The target is a KilA-N DNA-binding domain-containing protein from Nitrospirota.

Target sequence: MPENQLNGRSLSVIAKDIAEGFVTMNPQLLKRFSAENYKELHQFLRKSQKDIRGQNFPTKDVLAIRKRNVRLQRLHQAVTIVEYSAREKRIPLL

Starting nanobody, numbered sequentially along the chain: DVQLQASGGGSVQAGGSLRLSCVASQNISSFNYIGWYRQVPGSQRERVALIIDGLPDYAGSVEGRFTISRDNAKNSIYLQMNNLKPEDSAVYYCRAVGSNDYWGQGTQVTVSS

Modelled complex:
């Protein structure tokens, strides 16, 4: 039960998939996450937000703007869920 | 170094069933991020069903009709597809994520009305 086998590569892919809508973060997915898993996933999610915000804004490309905004929204929702779940488990995420 | 071979696709009438199989060339029992995706030509590959840390997760369009499972003794991942619809027609790819991100070659599913 306390042992899980999610590693940094899997967590990096999960964060990318969340942005693309391939994975939806929910508390049940986090149930078996270790403190290390929470911290790494949180870092990958925040990095994805930073990377997207740092890209050139796709001026006059309405579809690209919508894709950018949806990806940021998905990442924000996932970060919120991770942070709330971590707080309940008393895992510091700094 | 892990090779995934997908099979079980074919043609079926709407309402029918198919069972997809994905056999790995080596032990995948330690892979805790596995699943099935599908792609229609000209579109982006989309999620169908995943198992992440033992928890299955389904796309809304297939929930209640498709079931993902695995058999670690056979190094296999399965997708049971019931009540198939024409919109389920696609190439289906299995995936396993561990130290690397491995994809199968795909198997075609065609559902006719």
């Amino acid at each position: 039960m306390p042992e899980n086998q999610l590693n940094g590569r899997s967590l990096s892919v999960i964060a990318k998939d969340i942005a693309e809508g391939f994975v939806t973060m929910n508390p049940q997915l986090l149930k078996r996450f270790s403190a290390e898993n929470y911290k790494e996933l949180h870092q990958f999610l925040r990095k994805s937000q930073k990377d997207i915000r740092g890209q050139n804004f796709p001026t006059k490309d309405v579809l690209a703007i919508r894709k950018r905004n949806v990806r940021l929204q998905r990442l924000h929702q996932a970060v919120t869920i991770v942070e709330y779940s971590a707080r309940e488990k008393r895992i510091p995420l700094l | 170094d892990v090779q995934l071979q997908a099979s079980g696709g074919g043609s079926v009438q709407a309402g029918g069933s198919l069972r997809l199989s994905c056999v790995a060339s080596q032990n995948i029992s330690s892979f805790n991020y596995i699943g099935w995706y599908r792609q229609v030509p000209g579109s982006q590959r989309e999620r169908v069903a995943l198992i992440i840390d033992g928890l299955p997760d389904y796309a809304g369009s297939v929930e209640g009709r498709f079931t993902i499972s695995r058999d670690n003794a056979k190094n296999s991942i399965y997708l049971q597809m019931n009540n198939l619809k024409p919109e389920d027609s696609a190439v289906y790819y299995c995936r396993a994520v561990g130290s690397n991100d491995y994809w199968g070659q795909g198997t075609q599913v065609t559902v006719s009305s």

All structures and binding changes described here are predictions from a computational model, not experimental observations.

Q: R95, in the nanobody's CDR3, forms a salt bridge with the target's D17. What does R95H do?

A: It is predicted to destabilize the complex severely, and the model cannot place the mutant with confidence. Histidine is shorter than arginine and mostly uncharged at neutral pH, so it probably cannot keep the salt bridge. The starting design remains the current lead.

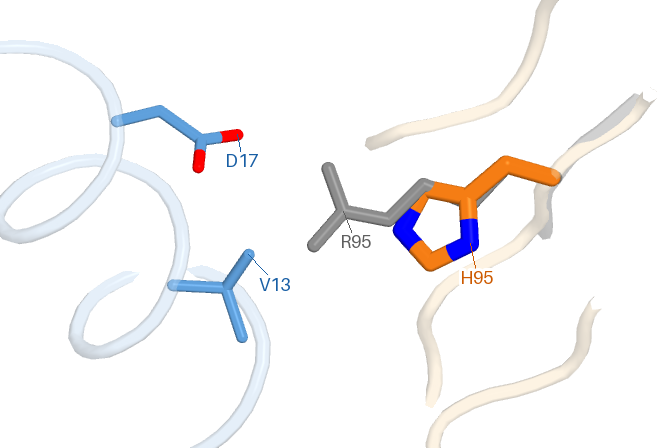
R95H overlaid on the earlier pose near V13 and D17, with the old side chain in gray, the new one in orange and target residues in blue. These views use one predicted model apiece and draw its polar contacts as dashes; the text goes by what most predictions agree on, which may be fewer bonds.

Q: S29, in the binder's CDR1, has no consistent contact with the target. How does S29N fare?

A: Predicted binding is reduced, and the mutant's position on the target is uncertain. The contacts do not explain this, though an effect on the loop's shape is possible.

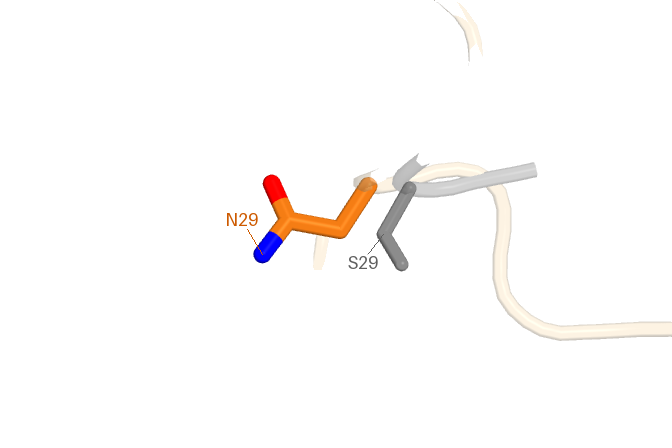
S29N, with no target residue close enough to draw.

Q: I52, in CDR2, rests against the target's V23 and L29. What happens with I52Y?

A: The mutation is predicted to destabilize the complex strongly, leaving no reliable binding mode. Tyrosine brings a broad, rigid ring and a polar hydroxyl, which may fit poorly among these aliphatic side chains.

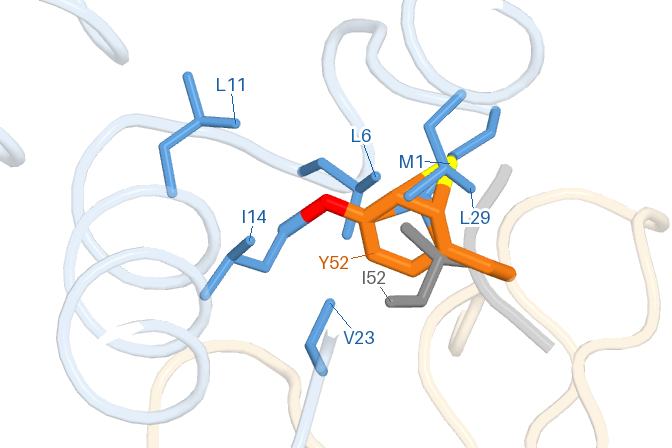
I52Y among target residues including L6, I14, V23 and L29.

Q: V97, in CDR3, touches the target's S10 and V13, and its backbone hydrogen-bonds to S10. What is the effect of V97D?

A: Predicted binding is greatly reduced, and no arrangement of the two proteins is convincing. Aspartate likely gives up the nonpolar contact with V13 while putting a charge where it is partly shielded from water.

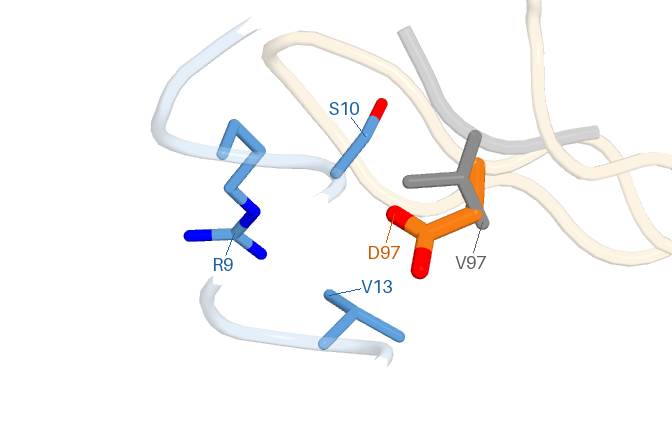
V97D overlaid on the earlier pose beside the target's R9, S10 and V13.

Q: R95K keeps a positive charge at the binder position that pairs with the target's D17. How does it compare with arginine?

A: Predicted binding is sharply reduced, again without a trustworthy pose. Together with the histidine mutant, this suggests that charge alone is not enough. Arginine's reach and its flat guanidinium group, which can donate several hydrogen bonds, may both matter.

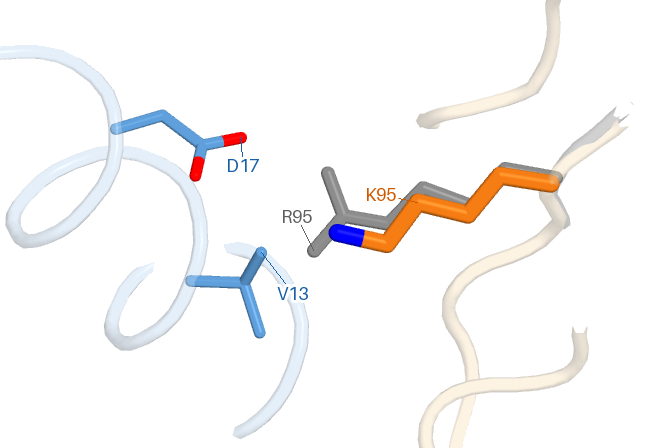
R95K overlaid on the earlier pose near the target's V13 and D17.

Q: V97F puts an aromatic ring in place of the binder valine that meets the target's S10 and V13. What follows?

A: It is predicted to destabilize the complex, though less than aspartate at this position. The pose is uncertain, but the ring may be too bulky for a spot where the binder's backbone comes close to the target helix.

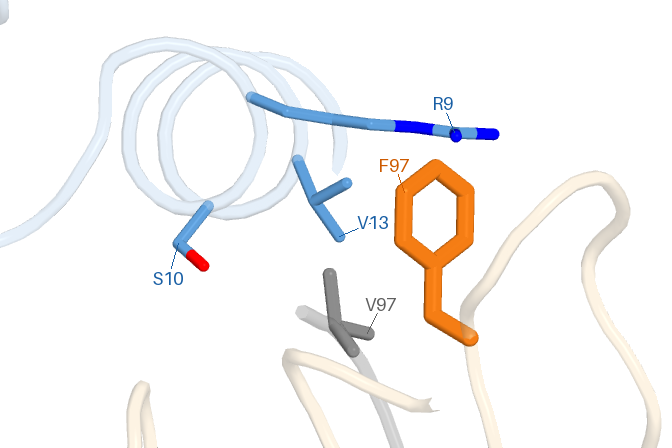
V97F beside the target's R9, S10 and V13.

Q: And V97I, which adds just one carbon to that same valine against the target's S10 and V13?

A: Predicted binding is reduced here too, and the model settles on no dependable pose. With aspartate, phenylalanine and isoleucine all behind valine, the site seems to prefer a small nonpolar side chain. The starting design is still the current lead.

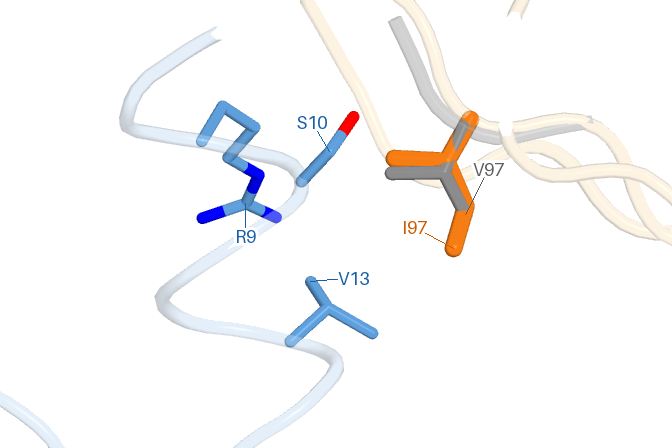
V97I beside the target's R9, S10 and V13.

Q: L55, in CDR2, lies against the target's Q28 and L29. What does L55I change?

A: It is predicted to stabilize the complex, and this mutant becomes the current lead. I55 keeps the contacts with Q28 and L29 and also reaches the target's R32, although the binder's I52 loses touch with L29. Isoleucine is the same size as leucine but branches closer to the backbone, a shape that apparently suits this helix better.

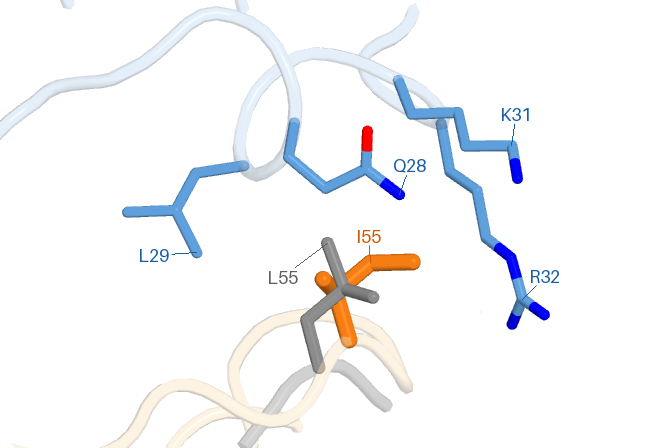
L55I with the target's Q28, L29, K31 and R32.

Q: D53, also in CDR2, forms a salt bridge with the target's R32 in the starting design, but in the current lead it only touches the target's L6. What comes of D53L?

A: Predicted binding is greatly improved. L53 nestles among the target's N4, Q5, L6, L29, R32 and F33, and its backbone hydrogen-bonds to R32. Elsewhere on the binder, I52 regains the target's L29, the G98 backbone hydrogen-bonds to N7, and D101 touches V13.

The likely reason is that L6, L29 and F33 form a greasy pocket, better filled by leucine than by a carboxylate without a charged partner. The current lead is now L55I+D53L.

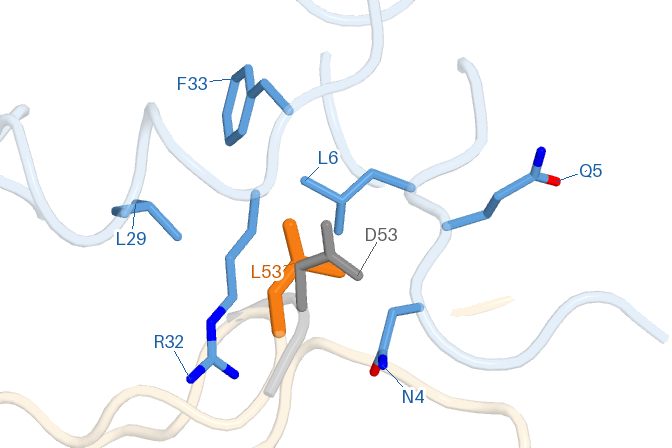
D53L among the target's N4, Q5, L6, L29, R32 and F33.

Q: The binder's I52 now contacts the target's L6, I14, V23 and L29. How does I52D behave?

A: A large destabilization of the complex is predicted, and the mutant cannot be placed reliably. All of those neighbors are hydrophobic, so aspartate would probably have to shed its water with no charge to pair with in return.

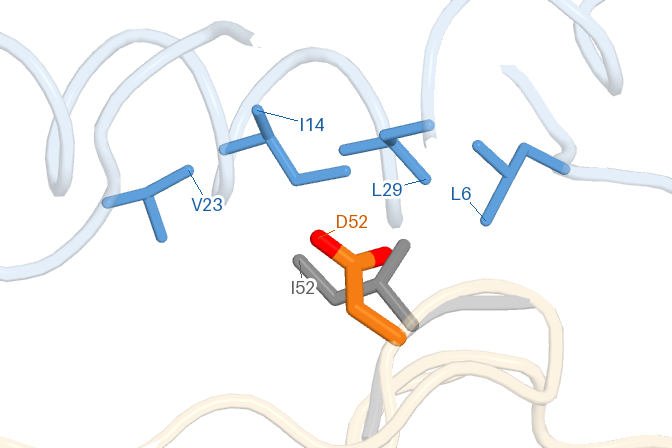
I52D overlaid on the earlier pose among the target's L6, I14, V23 and L29.

Q: N32, in the binder's CDR1, hydrogen-bonds to the backbone of the target's E3 and Q5. What does N32D do?

A: Predicted binding is much reduced. D32 still finds partners, touching the target's Q5 and L6 and hydrogen-bonding to S10 and to the backbone of L6 and N7. Unlike asparagine, though, a charged aspartate side chain cannot donate hydrogen bonds. Losing the original bonds and tucking a charge into the interface may cost more than the new contacts repay.

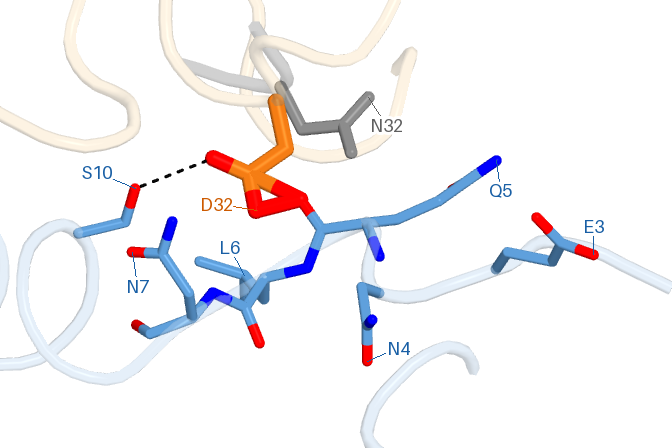
N32D beside the target's E3 to N7 stretch and S10.

Q: The binder's I55 sits against the target's Q28, L29 and R32. What about I55V?

A: This mutation is predicted to destabilize the complex. V55 keeps Q28 and L29 but no longer reaches R32, while the binder's I52 loses the target's V23 and L53 loses L29. Valine branches as isoleucine does but is a carbon short, so the position seems to need both the shape and the length.

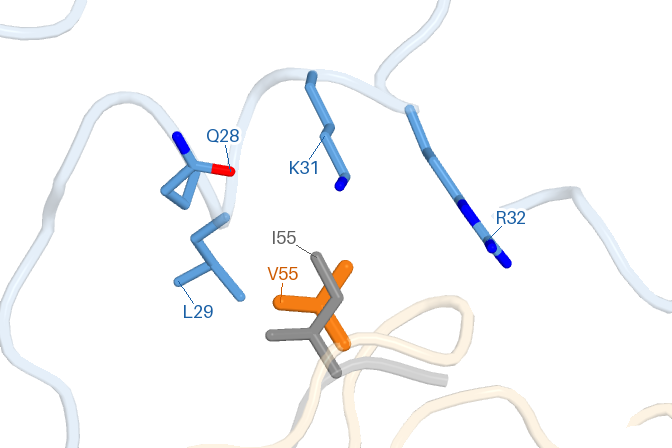
I55V with the target's Q28, L29, K31 and R32.

Q: L50, in CDR2, only grazes the target's F22 and V23. What is the result of L50Y?

A: Predicted binding is essentially unchanged. Y50 leans on V23 and hydrogen-bonds to the backbone of the target's T24, but these gains may be offset by the cost of accommodating a larger, more polar side chain. The current lead keeps its leucine.

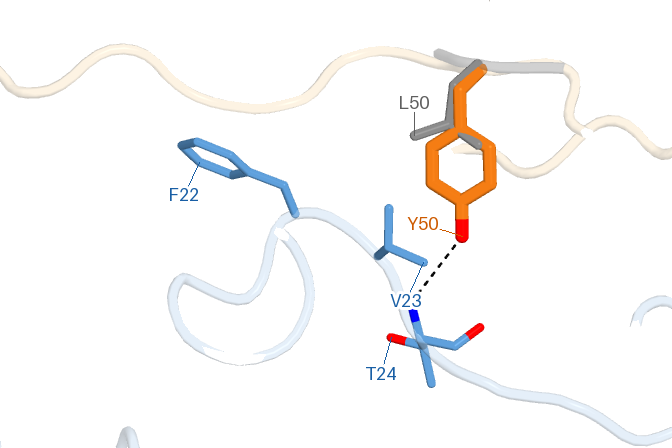
L50Y next to the target's F22, V23 and T24.

Q: The binder's L53 contacts the target's N4, Q5, L6, L29, R32 and F33, with a backbone hydrogen bond to R32. How does L53P fare?

A: It is predicted to destabilize the complex substantially. P53 retains only N4 and L6, and the hydrogen bond is gone. The binder's I52 also loses the target's I14, V23 and L29, while N32 picks up L6 and D57 picks up L29. Proline is short and constrains the backbone, so it probably both underfills the pocket and distorts CDR2.

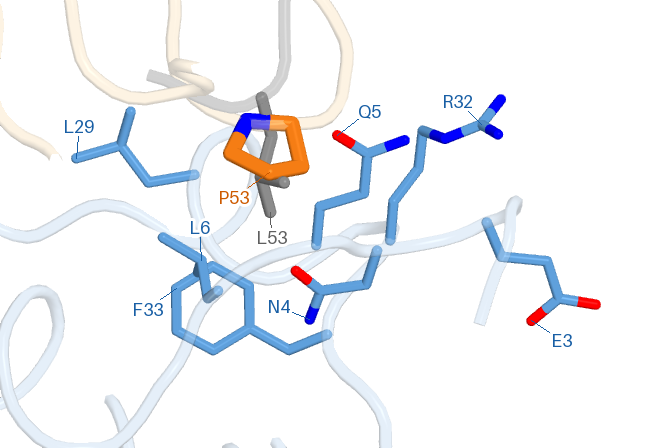
L53P with target residues including N4, L6, L29, R32 and F33.

Q: S99, in CDR3, brushes the target's N7 and R9. What happens with S99A?

A: Predicted binding is reduced. A99 keeps just a faint contact with R9. Serine's hydroxyl may suit these polar surroundings or support the loop, but such light contacts leave the cause unclear.

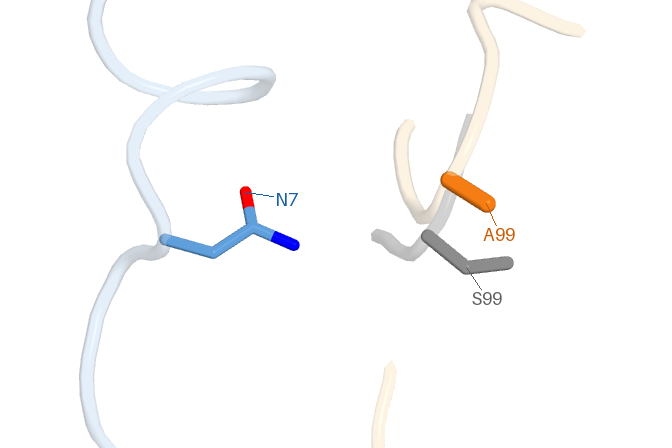
S99A near the target's N7.

Q: L53F offers a ring to the target pocket around L6, L29 and F33, in place of the binder's leucine. What is the outcome?

A: Predicted binding is strongly reduced. F53 still touches the target's F33 but otherwise moves over to N7, L11 and I14, losing the backbone hydrogen bond to R32. The binder's I52 loses L6 and I14, and N32 loses its bond to the target's Q5, though the S99 backbone gains one to R9. The ring seems too large to sit as leucine does, and it may displace its neighbor.

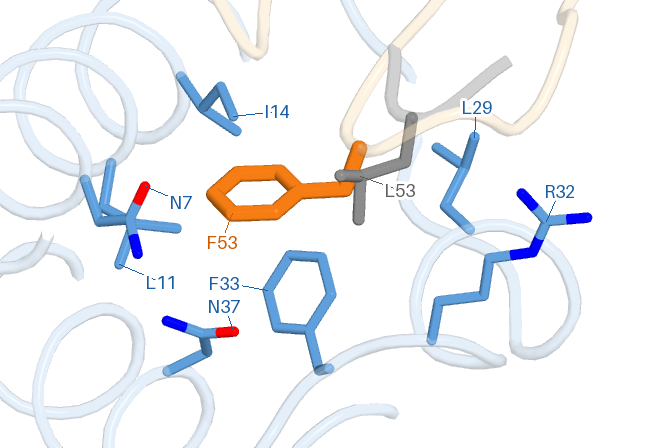
L53F among target residues including N7, L11, I14 and F33.

Q: What does I52F do at the adjacent binder position, where isoleucine meets the target's L6, I14, V23 and L29?

A: It is predicted to destabilize the complex markedly. F52 keeps L6, I14 and L29 and trades V23 for F33. The binder's Y33 gains contact with the target's D17 and V23, but L53 loses L29 and G98 loses its hydrogen bond to N7. Given the tyrosine and aspartate mutants, this position appears to need a side chain that is compact as well as hydrophobic.

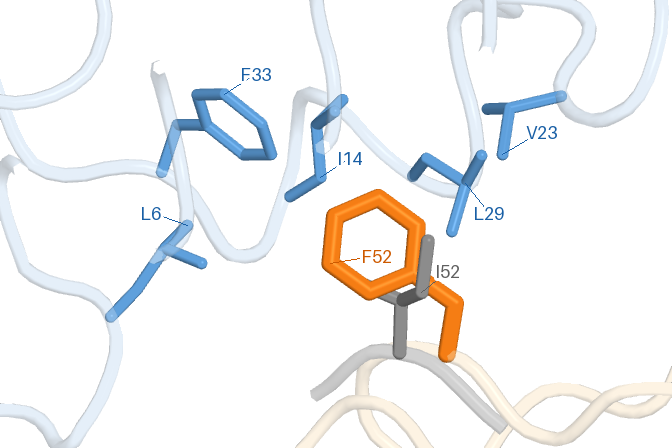
I52F among the target's L6, I14, V23, L29 and F33.

Q: D57, in CDR2, makes no lasting contact with the target. What is the effect of D57F?

A: Predicted binding is improved. F57 settles against the target's F22 and V23, probably covering nonpolar surface that aspartate leaves unused.

The nearby contacts also rearrange. The binder's R47 takes over the salt bridge to the target's D17 from R95, and both R47 and Y33 now press against D17. The binder's Y37 loses contact with F22, and R47 gives up its hydrogen bond to the F22 backbone. The current lead becomes L55I+D53L+D57F.

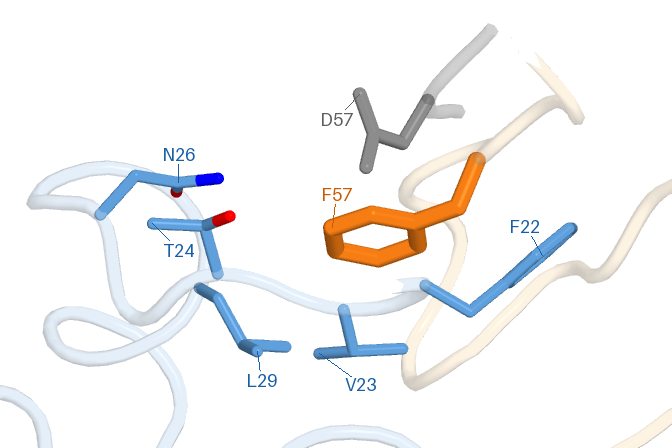
D57F with the target's F22, V23, T24, N26 and L29.

Q: With F57 in place, the binder's L50 rests against the target's F22. How does L50Y do in this setting?

A: This time it is predicted to destabilize the complex severely. Y50 contacts the target's V23, while the binder's F57 loses both F22 and V23. The binder's R47 also loses the target's E20, although V97 gains V13. The two rings likely compete for the same patch, which would explain why a mutation that is neutral alongside D57 is costly alongside F57.

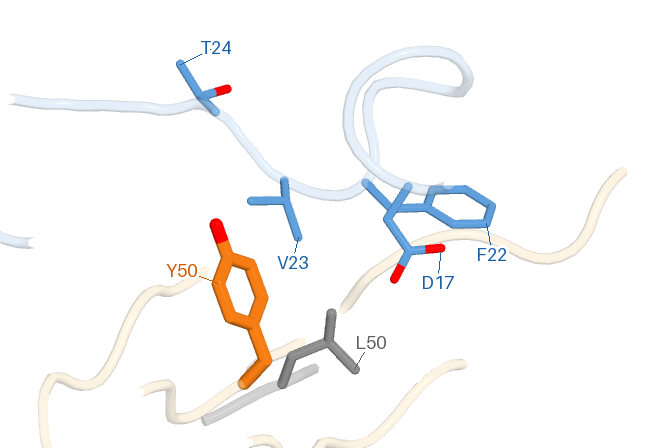
L50Y near the target's D17, F22, V23 and T24.

The best design overall is L55I+D53L+D57F. Its predicted binding is greatly improved over the start, and its interface is modelled with confidence.

Final sequence: DVQLQASGGGSVQAGGSLRLSCVASQNISSFNYIGWYRQVPGSQRERVALIILGIPFYAGSVEGRFTISRDNAKNSIYLQMNNLKPEDSAVYYCRAVGSNDYWGQGTQVTVSS

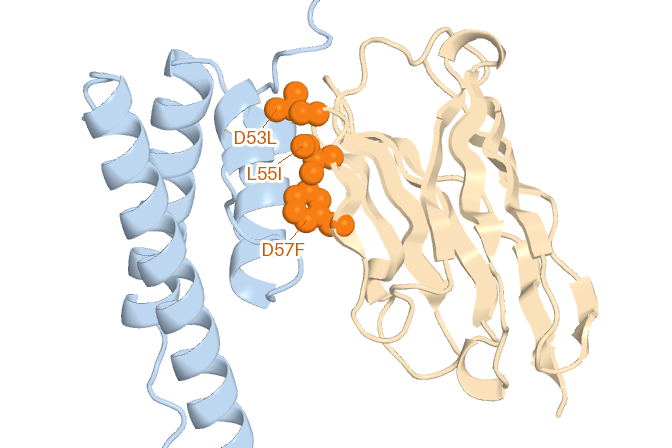
The final complex, with the target in pale blue, the binder in pale orange and the side chains that differ from the start as orange spheres.

For this target, the predictions favor a closely fitted hydrophobic CDR2. Isoleucine at binder position 52 meets the target's L6, I14 and L29, leucine at 53 fills the pocket by L6, L29 and F33, and isoleucine at 55 spans Q28, L29 and R32. Phenylalanine at 57 covers the target's F22 and V23, with leucine as its partner at 50.

Around that core, the predictions favor keeping the binder's N32 for its hydrogen bond to the target's backbone, a small valine at 97 against S10, and serine at 99. The binder's backbone from 97 to 99 hydrogen-bonds to the target's N7, R9 and S10. The target's D17 is met by the binder's Y33 and an arginine, R95 at first and R47 in the final design. Replacements for R95 fare badly, though they are tested only before that switch.

The predictions argue against aspartate at binder positions 32, 52, 53 and 97, aromatic rings at 52, 53 and 97, proline at 53, a shorter side chain at 55, and tyrosine at 50 once F57 is present. Even the quiet position 29 does better with serine than asparagine. Added nonpolar surface is favored where it fits without pushing a neighbor off the target.